# Varying a nanobody loop against the anti-sigma F factor antagonist

A phenylalanine on a beta strand sat at the center of this site on the clostridial anti-sigma F factor antagonist. It offered the starting nanobody both a ring to pack against and a backbone to pair with. All the structures and binding effects described here were computed, and none was measured.

Target sequence: MKFIFDKQGDTLIVHMQGELDHHSSVSFRNALEGMINKTNAKKLLLDFKGVPFMDSSGVGVIIGRYKSISQRGGQVWVTNLSPQVKKVMEVSGLFNIIKVRK

Starting nanobody: EVQLLESGGGEVQPGGSLRLSCAASGFTLDDYLWSWYRQAPGKQREWVSEIDMSGSIYYAESVKGRFTISRDNAKNTLYLQMSSLRAEDTAVYYCAKHERYSPGVYMTHWGQGTLVTVKP

Here is the predicted structure of the unmutated complex.
């Protein structure tokens, strides 16, 4: 699992590569937490272009980052969702709290 | 905080030459790559060339033999010497610095870009 962060203005973008599952969830959480804290980001964009698969472990990490960012008055977006990842987000109710961005 | 500022863009005729510069400040050494990217109107940003911390140099096939990347560590500046320019080289050129924070975790710093226009 690989995470490439890119800060554009007040938005922290992360380009992810690999699968977001039980095996990668700790790395995913630690990467996001560490870089959000280091940059004090209030806007987070998760780029799923390199992510063909996600399970409930990945969902839990996203929810945790949403809660943290929301407490600072910020927002979380996702982009470039594969059909499988989009379905998991729909079923888990993630679109009630985060938005898709082009 | 790393800041990158590109310069040297402009208009040129086909077959012409330009030299781009990227001045860095707030520079953090070690574990980084220094790269040039470009973005033509309506297209995705594409990689052009890079130099790693060991001095190894790489080029995209579309520019190999025509572009030369170099750096001056004393001036903290990256260069791109462009020659034999073609219309398809028209783009905004970006300097980028890729830092590695831990295995699998990277941060990319971008400049604001400099426009290169090769007249038809």

Numbering runs sequentially along each chain and follows no antibody scheme. The phenylalanine was F5, in the target strand spanning K2 to K7. The nanobody laid its third binding loop, CDR3, alongside this strand, making backbone hydrogen bonds from G104, Y106 and T108. Its V105 touched F5 and the target's helical A31, Y101 reached the helical M35 and K38, and framework residue W110 hydrogen-bonded to D6.

Each variant was built on the baseline, meaning the best design so far, and compared with it.

Variant 1. Y106K/T108E put charges at two strand-pairing positions. Y106 had packed against the target's K2 and I4 while bonding to the backbone of F3 and F5, and T108 had paired with F5. Computed binding went down, and the starting design remained the baseline. The variant had no reliable pose. Losing the aromatic ring or placing a glutamate near the target's acidic D6 could have hurt, but the two effects could not be separated.

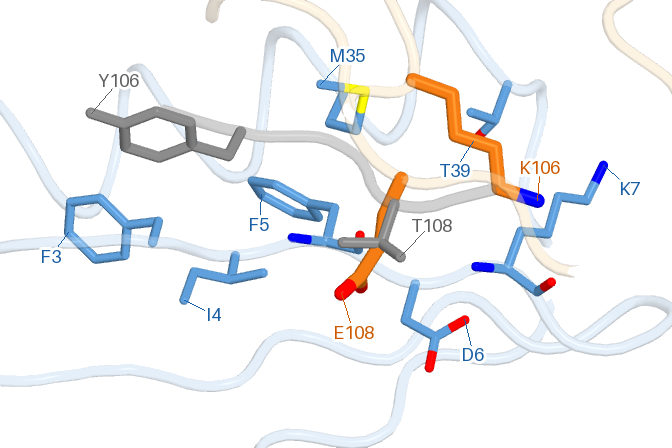
Y106K/T108E laid onto the earlier design's pose, with old side chains in gray, new ones in orange and target residues, including F3, I4, F5 and D6, in blue. These views use one predicted model apiece and draw its polar contacts as dashes; the description keeps to bonds found in a majority of the models.

Variant 2. M107I replaced a methionine that lay against the target's F5 and K7. The change was predicted to weaken binding and was dropped. No dependable placement emerged. Both side chains are hydrophobic, but isoleucine is shorter and branches next to the backbone, so this spot may have needed methionine's reach and flexibility.

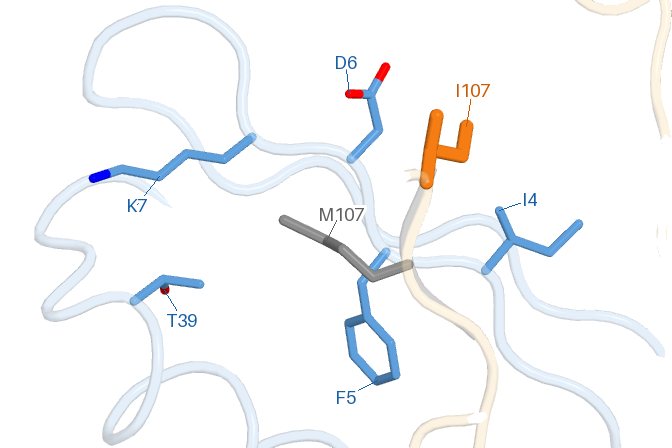
M107I with the target's F5, K7 and T39.

Variant 3. Y101I exchanged the tyrosine resting on the target's M35 and K38 for a smaller, aliphatic residue. The predicted effect was positive, and this design became the baseline. I101 kept the contact with M35 and gave up the one with K38. A compact nonpolar side chain may have suited the methionine better than a large ring with a polar tip.

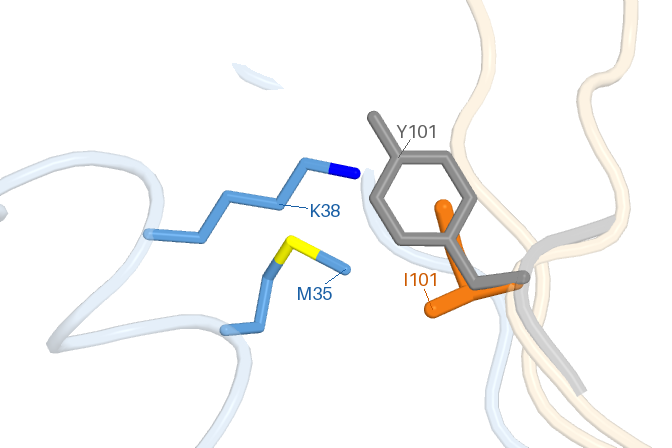
Y101I beside the target's M35 and K38.

Variant 4. I101L/Y106L placed leucine both where I101 touched the target's M35 and where Y106 covered K2 and I4. Computed binding fell sharply, so neither change was kept. The nanobody could not be positioned with confidence. Greasy side chains alone were apparently not enough, although this pair did not reveal which position was more sensitive to shape.

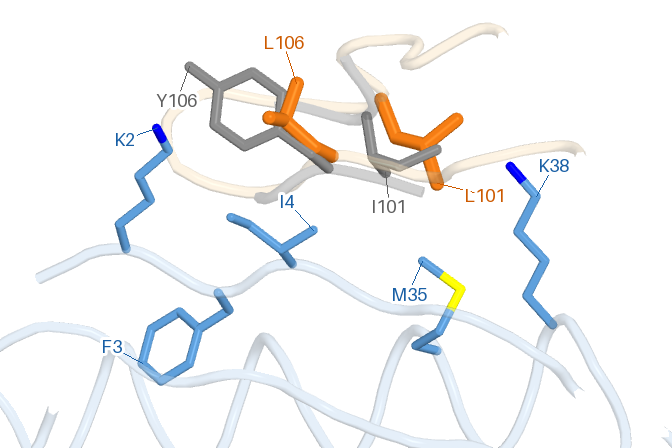
I101L/Y106L laid onto the earlier design's pose, near the target's K2, I4, M35 and K38.

Variant 5. R100Q/T108Q altered an arginine with no lasting target contact and the threonine whose backbone paired with F5. Together the changes were predicted to strengthen binding, and both entered the baseline. Q108 preserved the backbone bond and added packing against the target's D6, while the nanobody's H98 now touched I4. Q100 made no stable contact either. The extra packing along the strand was a plausible source of the gain, but this comparison could not credit either change alone.

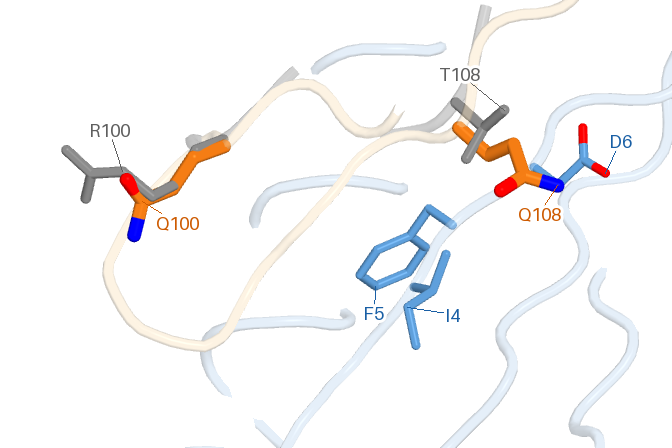
R100Q/T108Q with the target's I4, F5 and D6.

Variant 6. G104E/Y106S gave an acidic side chain to the glycine paired with the target's F3 and shrank the tyrosine lying over K2 and I4. The predicted effect was strongly negative, and the baseline stood. Both positions retained their backbone hydrogen bonds, but serine no longer reached K2 or I4. This suggested that strand pairing needed support from side-chain packing, though the glutamate may have carried its own cost.

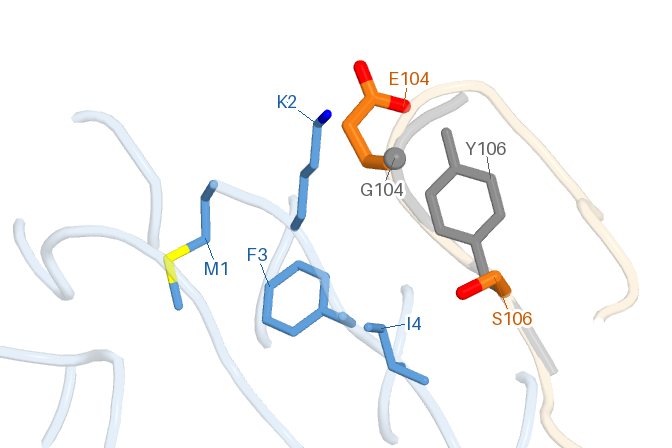
G104E/Y106S along target residues M1 to I4.

Variant 7. G104Y/Y106W enlarged the same two residues, the glycine bonded to the target's F3 and the tyrosine on K2 and I4. Computed binding dropped steeply, and the pair was set aside. With no trustworthy pose to inspect, crowding by one or both of the new rings was only a possible explanation.

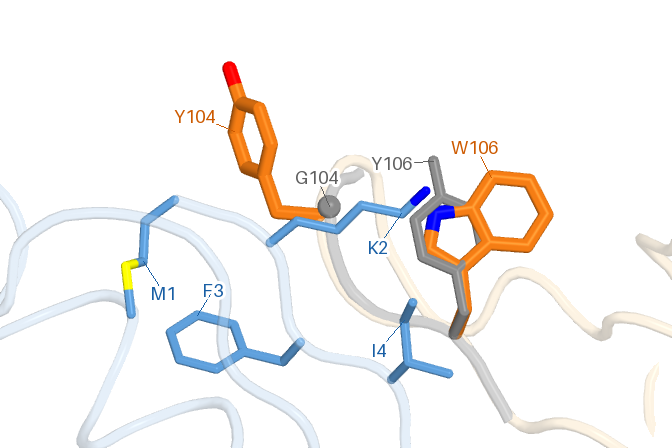
G104Y/Y106W next to the target's M1, K2, F3 and I4.

Variant 8. H98M/Q108L made two positions more hydrophobic. H98 had touched the target's I4, while Q108 had paired with F5 and leaned on D6. Predicted binding was essentially unchanged, so the baseline kept H98 and Q108. The new residues reproduced the old contacts. Those contacts may not have depended on polar groups, or the two changes may have offset each other.

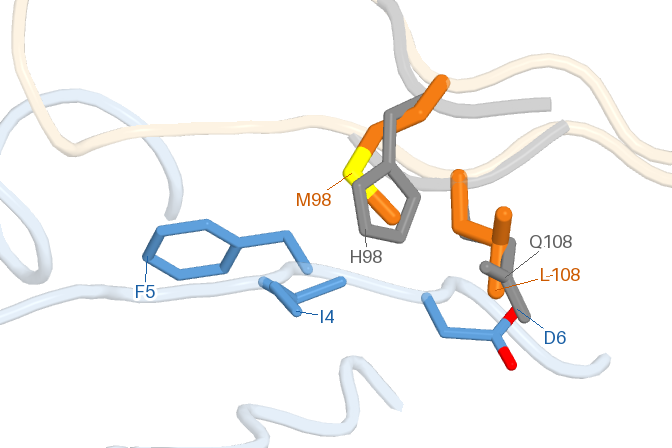
H98M/Q108L beside the target's I4, F5 and D6.

Variant 9. Q108T restored the original threonine in place of the glutamine packed against the target's D6. This was predicted to weaken binding greatly, and Q108 stayed. No convincing bound arrangement was found. Because this design was simply variant 3 plus R100Q, it indicated that R100Q alone did not produce the gain in variant 5 and that Q108 mattered in this setting.

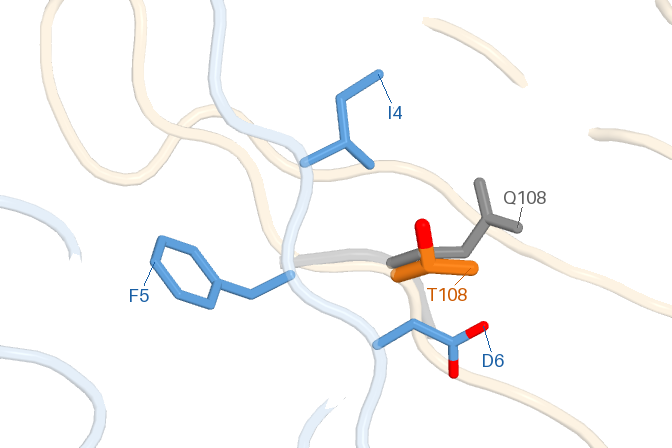
Q108T with the target's I4, F5 and D6.

Variant 10. M107I came up again, now in a baseline where the methionine touched the target's F5 and M35. Computed binding went down by a wide margin, and M107 was retained. The pose was once more uncertain. Methionine had spanned the space between strand and helix, something a shorter, branched side chain would probably struggle to do.

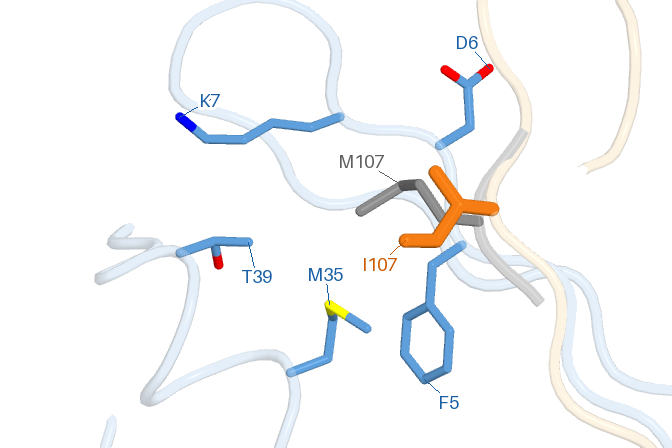
M107I among the target's F5, K7, M35 and T39.

Variant 11. Y106V put a small branched residue in place of the ring covering the target's K2 and I4. The predicted effect was neutral, and the baseline kept its tyrosine. V106 lost K2 but held the packing on I4 and the backbone bonds to F3 and F5. An aromatic ring therefore seemed dispensable here, perhaps because valine favors the strand conformation and still gave I4 a nonpolar partner.

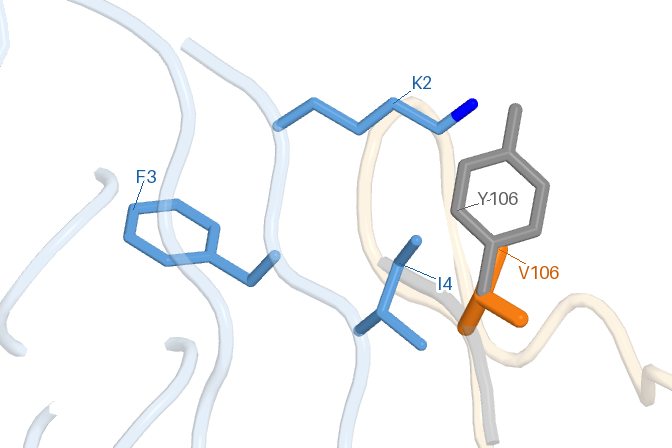
Y106V alongside the target's K2, F3 and I4.

Variant 12. G104Y, by itself, added a ring to the glycine that paired with the target's F3. Computed binding held about level, and the change was not carried forward. Y104 made the same backbone bond and gained no packing. Since this position tolerated tyrosine, the loss in variant 7 more likely came from Y106W or from the combination.

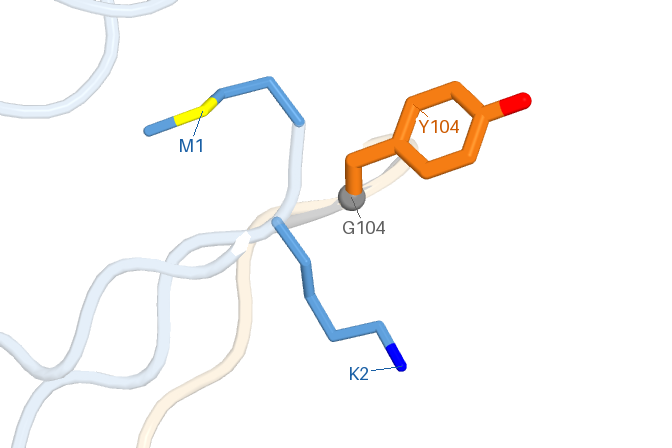
G104Y near the target's M1 and K2.

Variant 13. Q108F brought an aromatic side chain to the position that paired with the target's F5 and rested on D6. Predicted binding weakened severely, leaving the baseline as it was. The model gave no firm placement. Leucine had been accommodated here alongside H98M, so the ring's bulk and rigidity seemed a likelier problem than its lack of polarity.

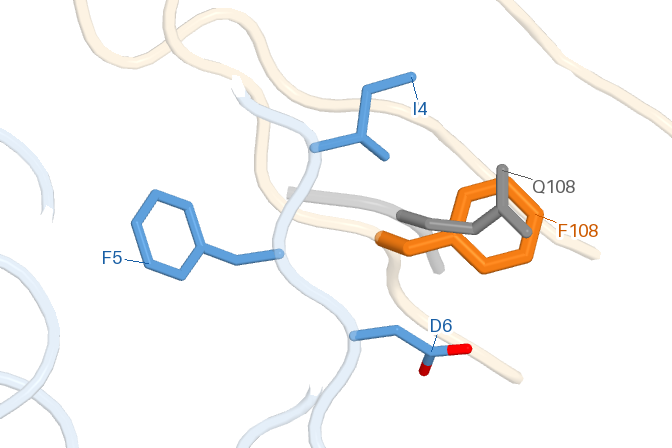
Q108F next to the target's I4, F5 and D6.

Variant 14. M107Q replaced the methionine between the target's F5 and M35 with a polar residue of similar length. The predicted effect was negative, and methionine stayed. Q107 touched M35 and hydrogen-bonded to the target's K38, which also formed a salt bridge with the nanobody's E99, but the packing on F5 was gone. The new polar interactions, which must compete with water, apparently did not repay that hydrophobic loss.

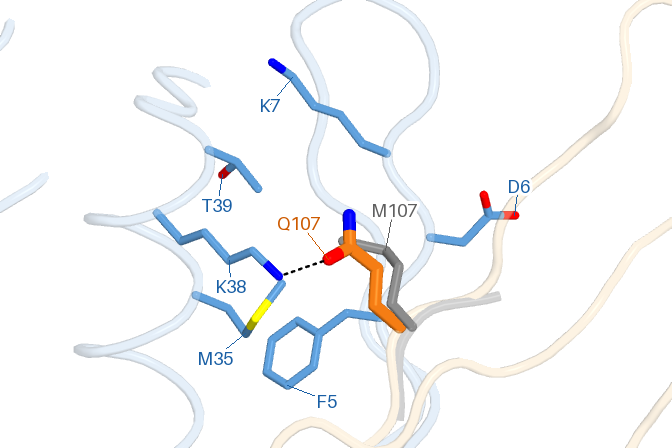
M107Q with the target's F5, M35 and K38.

Variant 15. H98L/Q108T swapped the histidine on the target's I4 for leucine and the glutamine on D6 for threonine. Computed binding went up, and the pair joined the baseline. L98 packed against I4, while T108 kept the backbone pairing and D6 contact and made a further hydrogen bond to the backbone of F5. Only H98L separated this design from variant 9, so the leucine made the difference. It may have seated the loop against I4 in a way that let threonine's hydroxyl reach the strand.

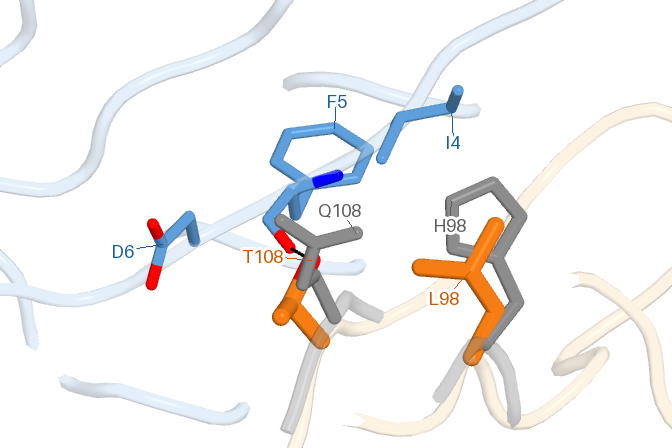
H98L/Q108T beside the target's I4, F5 and D6.

Variant 16. Y106L substituted leucine for the tyrosine on the target's K2 and I4. It was predicted to weaken binding substantially and was not kept. L106 had the same partners and backbone bonds as tyrosine, yet L98 lost I4 and T108 lost its additional bond to F5. Leucine, less inclined to form strands than tyrosine or valine, may have shifted the rest of the loop. The same change could have contributed to the loss in variant 4.

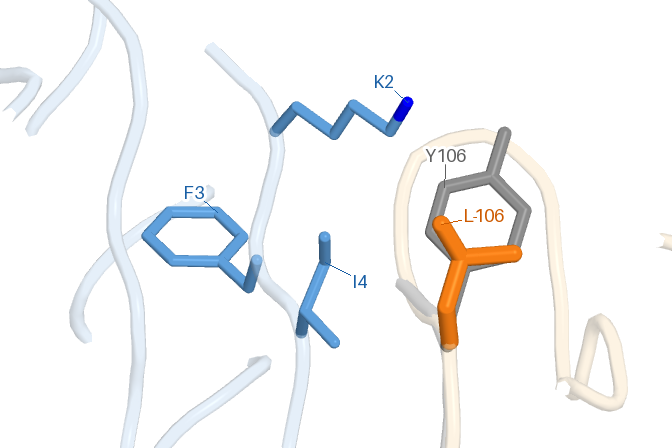
Y106L with the target's K2, F3 and I4.

The best design overall was variant 15, which carried H98L/R100Q/Y101I relative to the start, with position 108 back at threonine. Its predicted binding was far better than that of the starting nanobody, and its interface was modelled with moderate confidence.

Final nanobody: EVQLLESGGGEVQPGGSLRLSCAASGFTLDDYLWSWYRQAPGKQREWVSEIDMSGSIYYAESVKGRFTISRDNAKNTLYLQMSSLRAEDTAVYYCAKLEQISPGVYMTHWGQGTLVTVKP

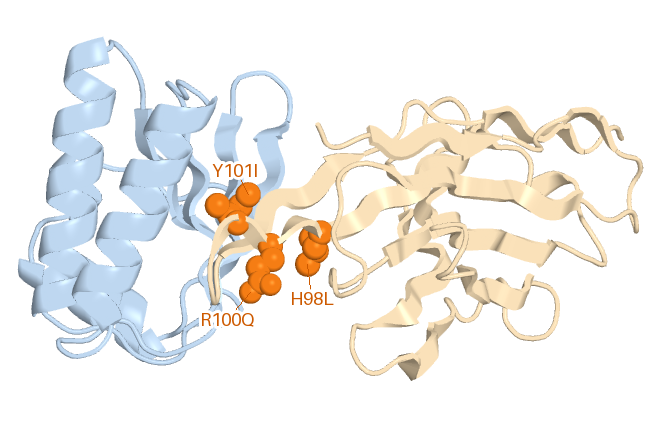
The final complex, with the target in pale blue, the nanobody in pale orange and the side chains of H98L/R100Q/Y101I as orange spheres.

Against this target, the predictions favored a loop that paired with the backbone of F3 and F5 through binder positions 104, 106 and 108, then covered the nearby hydrophobic side chains. That meant V105 and a flexible M107 on F5, L98 and Y106 on I4, and a compact I101 on M35, with W110 hydrogen-bonding to D6. Position 106 accepted valine as well as tyrosine, and position 104 took glycine or tyrosine. The choice at 108 depended on position 98: glutamine was preferred with histidine there, while threonine did well with leucine.

The predictions argued against isoleucine or glutamine at 107, phenylalanine at 108 and leucine at 106. Lysine, serine and tryptophan at 106 also appeared in designs with weaker computed binding, though always alongside another change. Added polar contacts with the target's K38 were a poor trade when they came at the cost of packing on F5.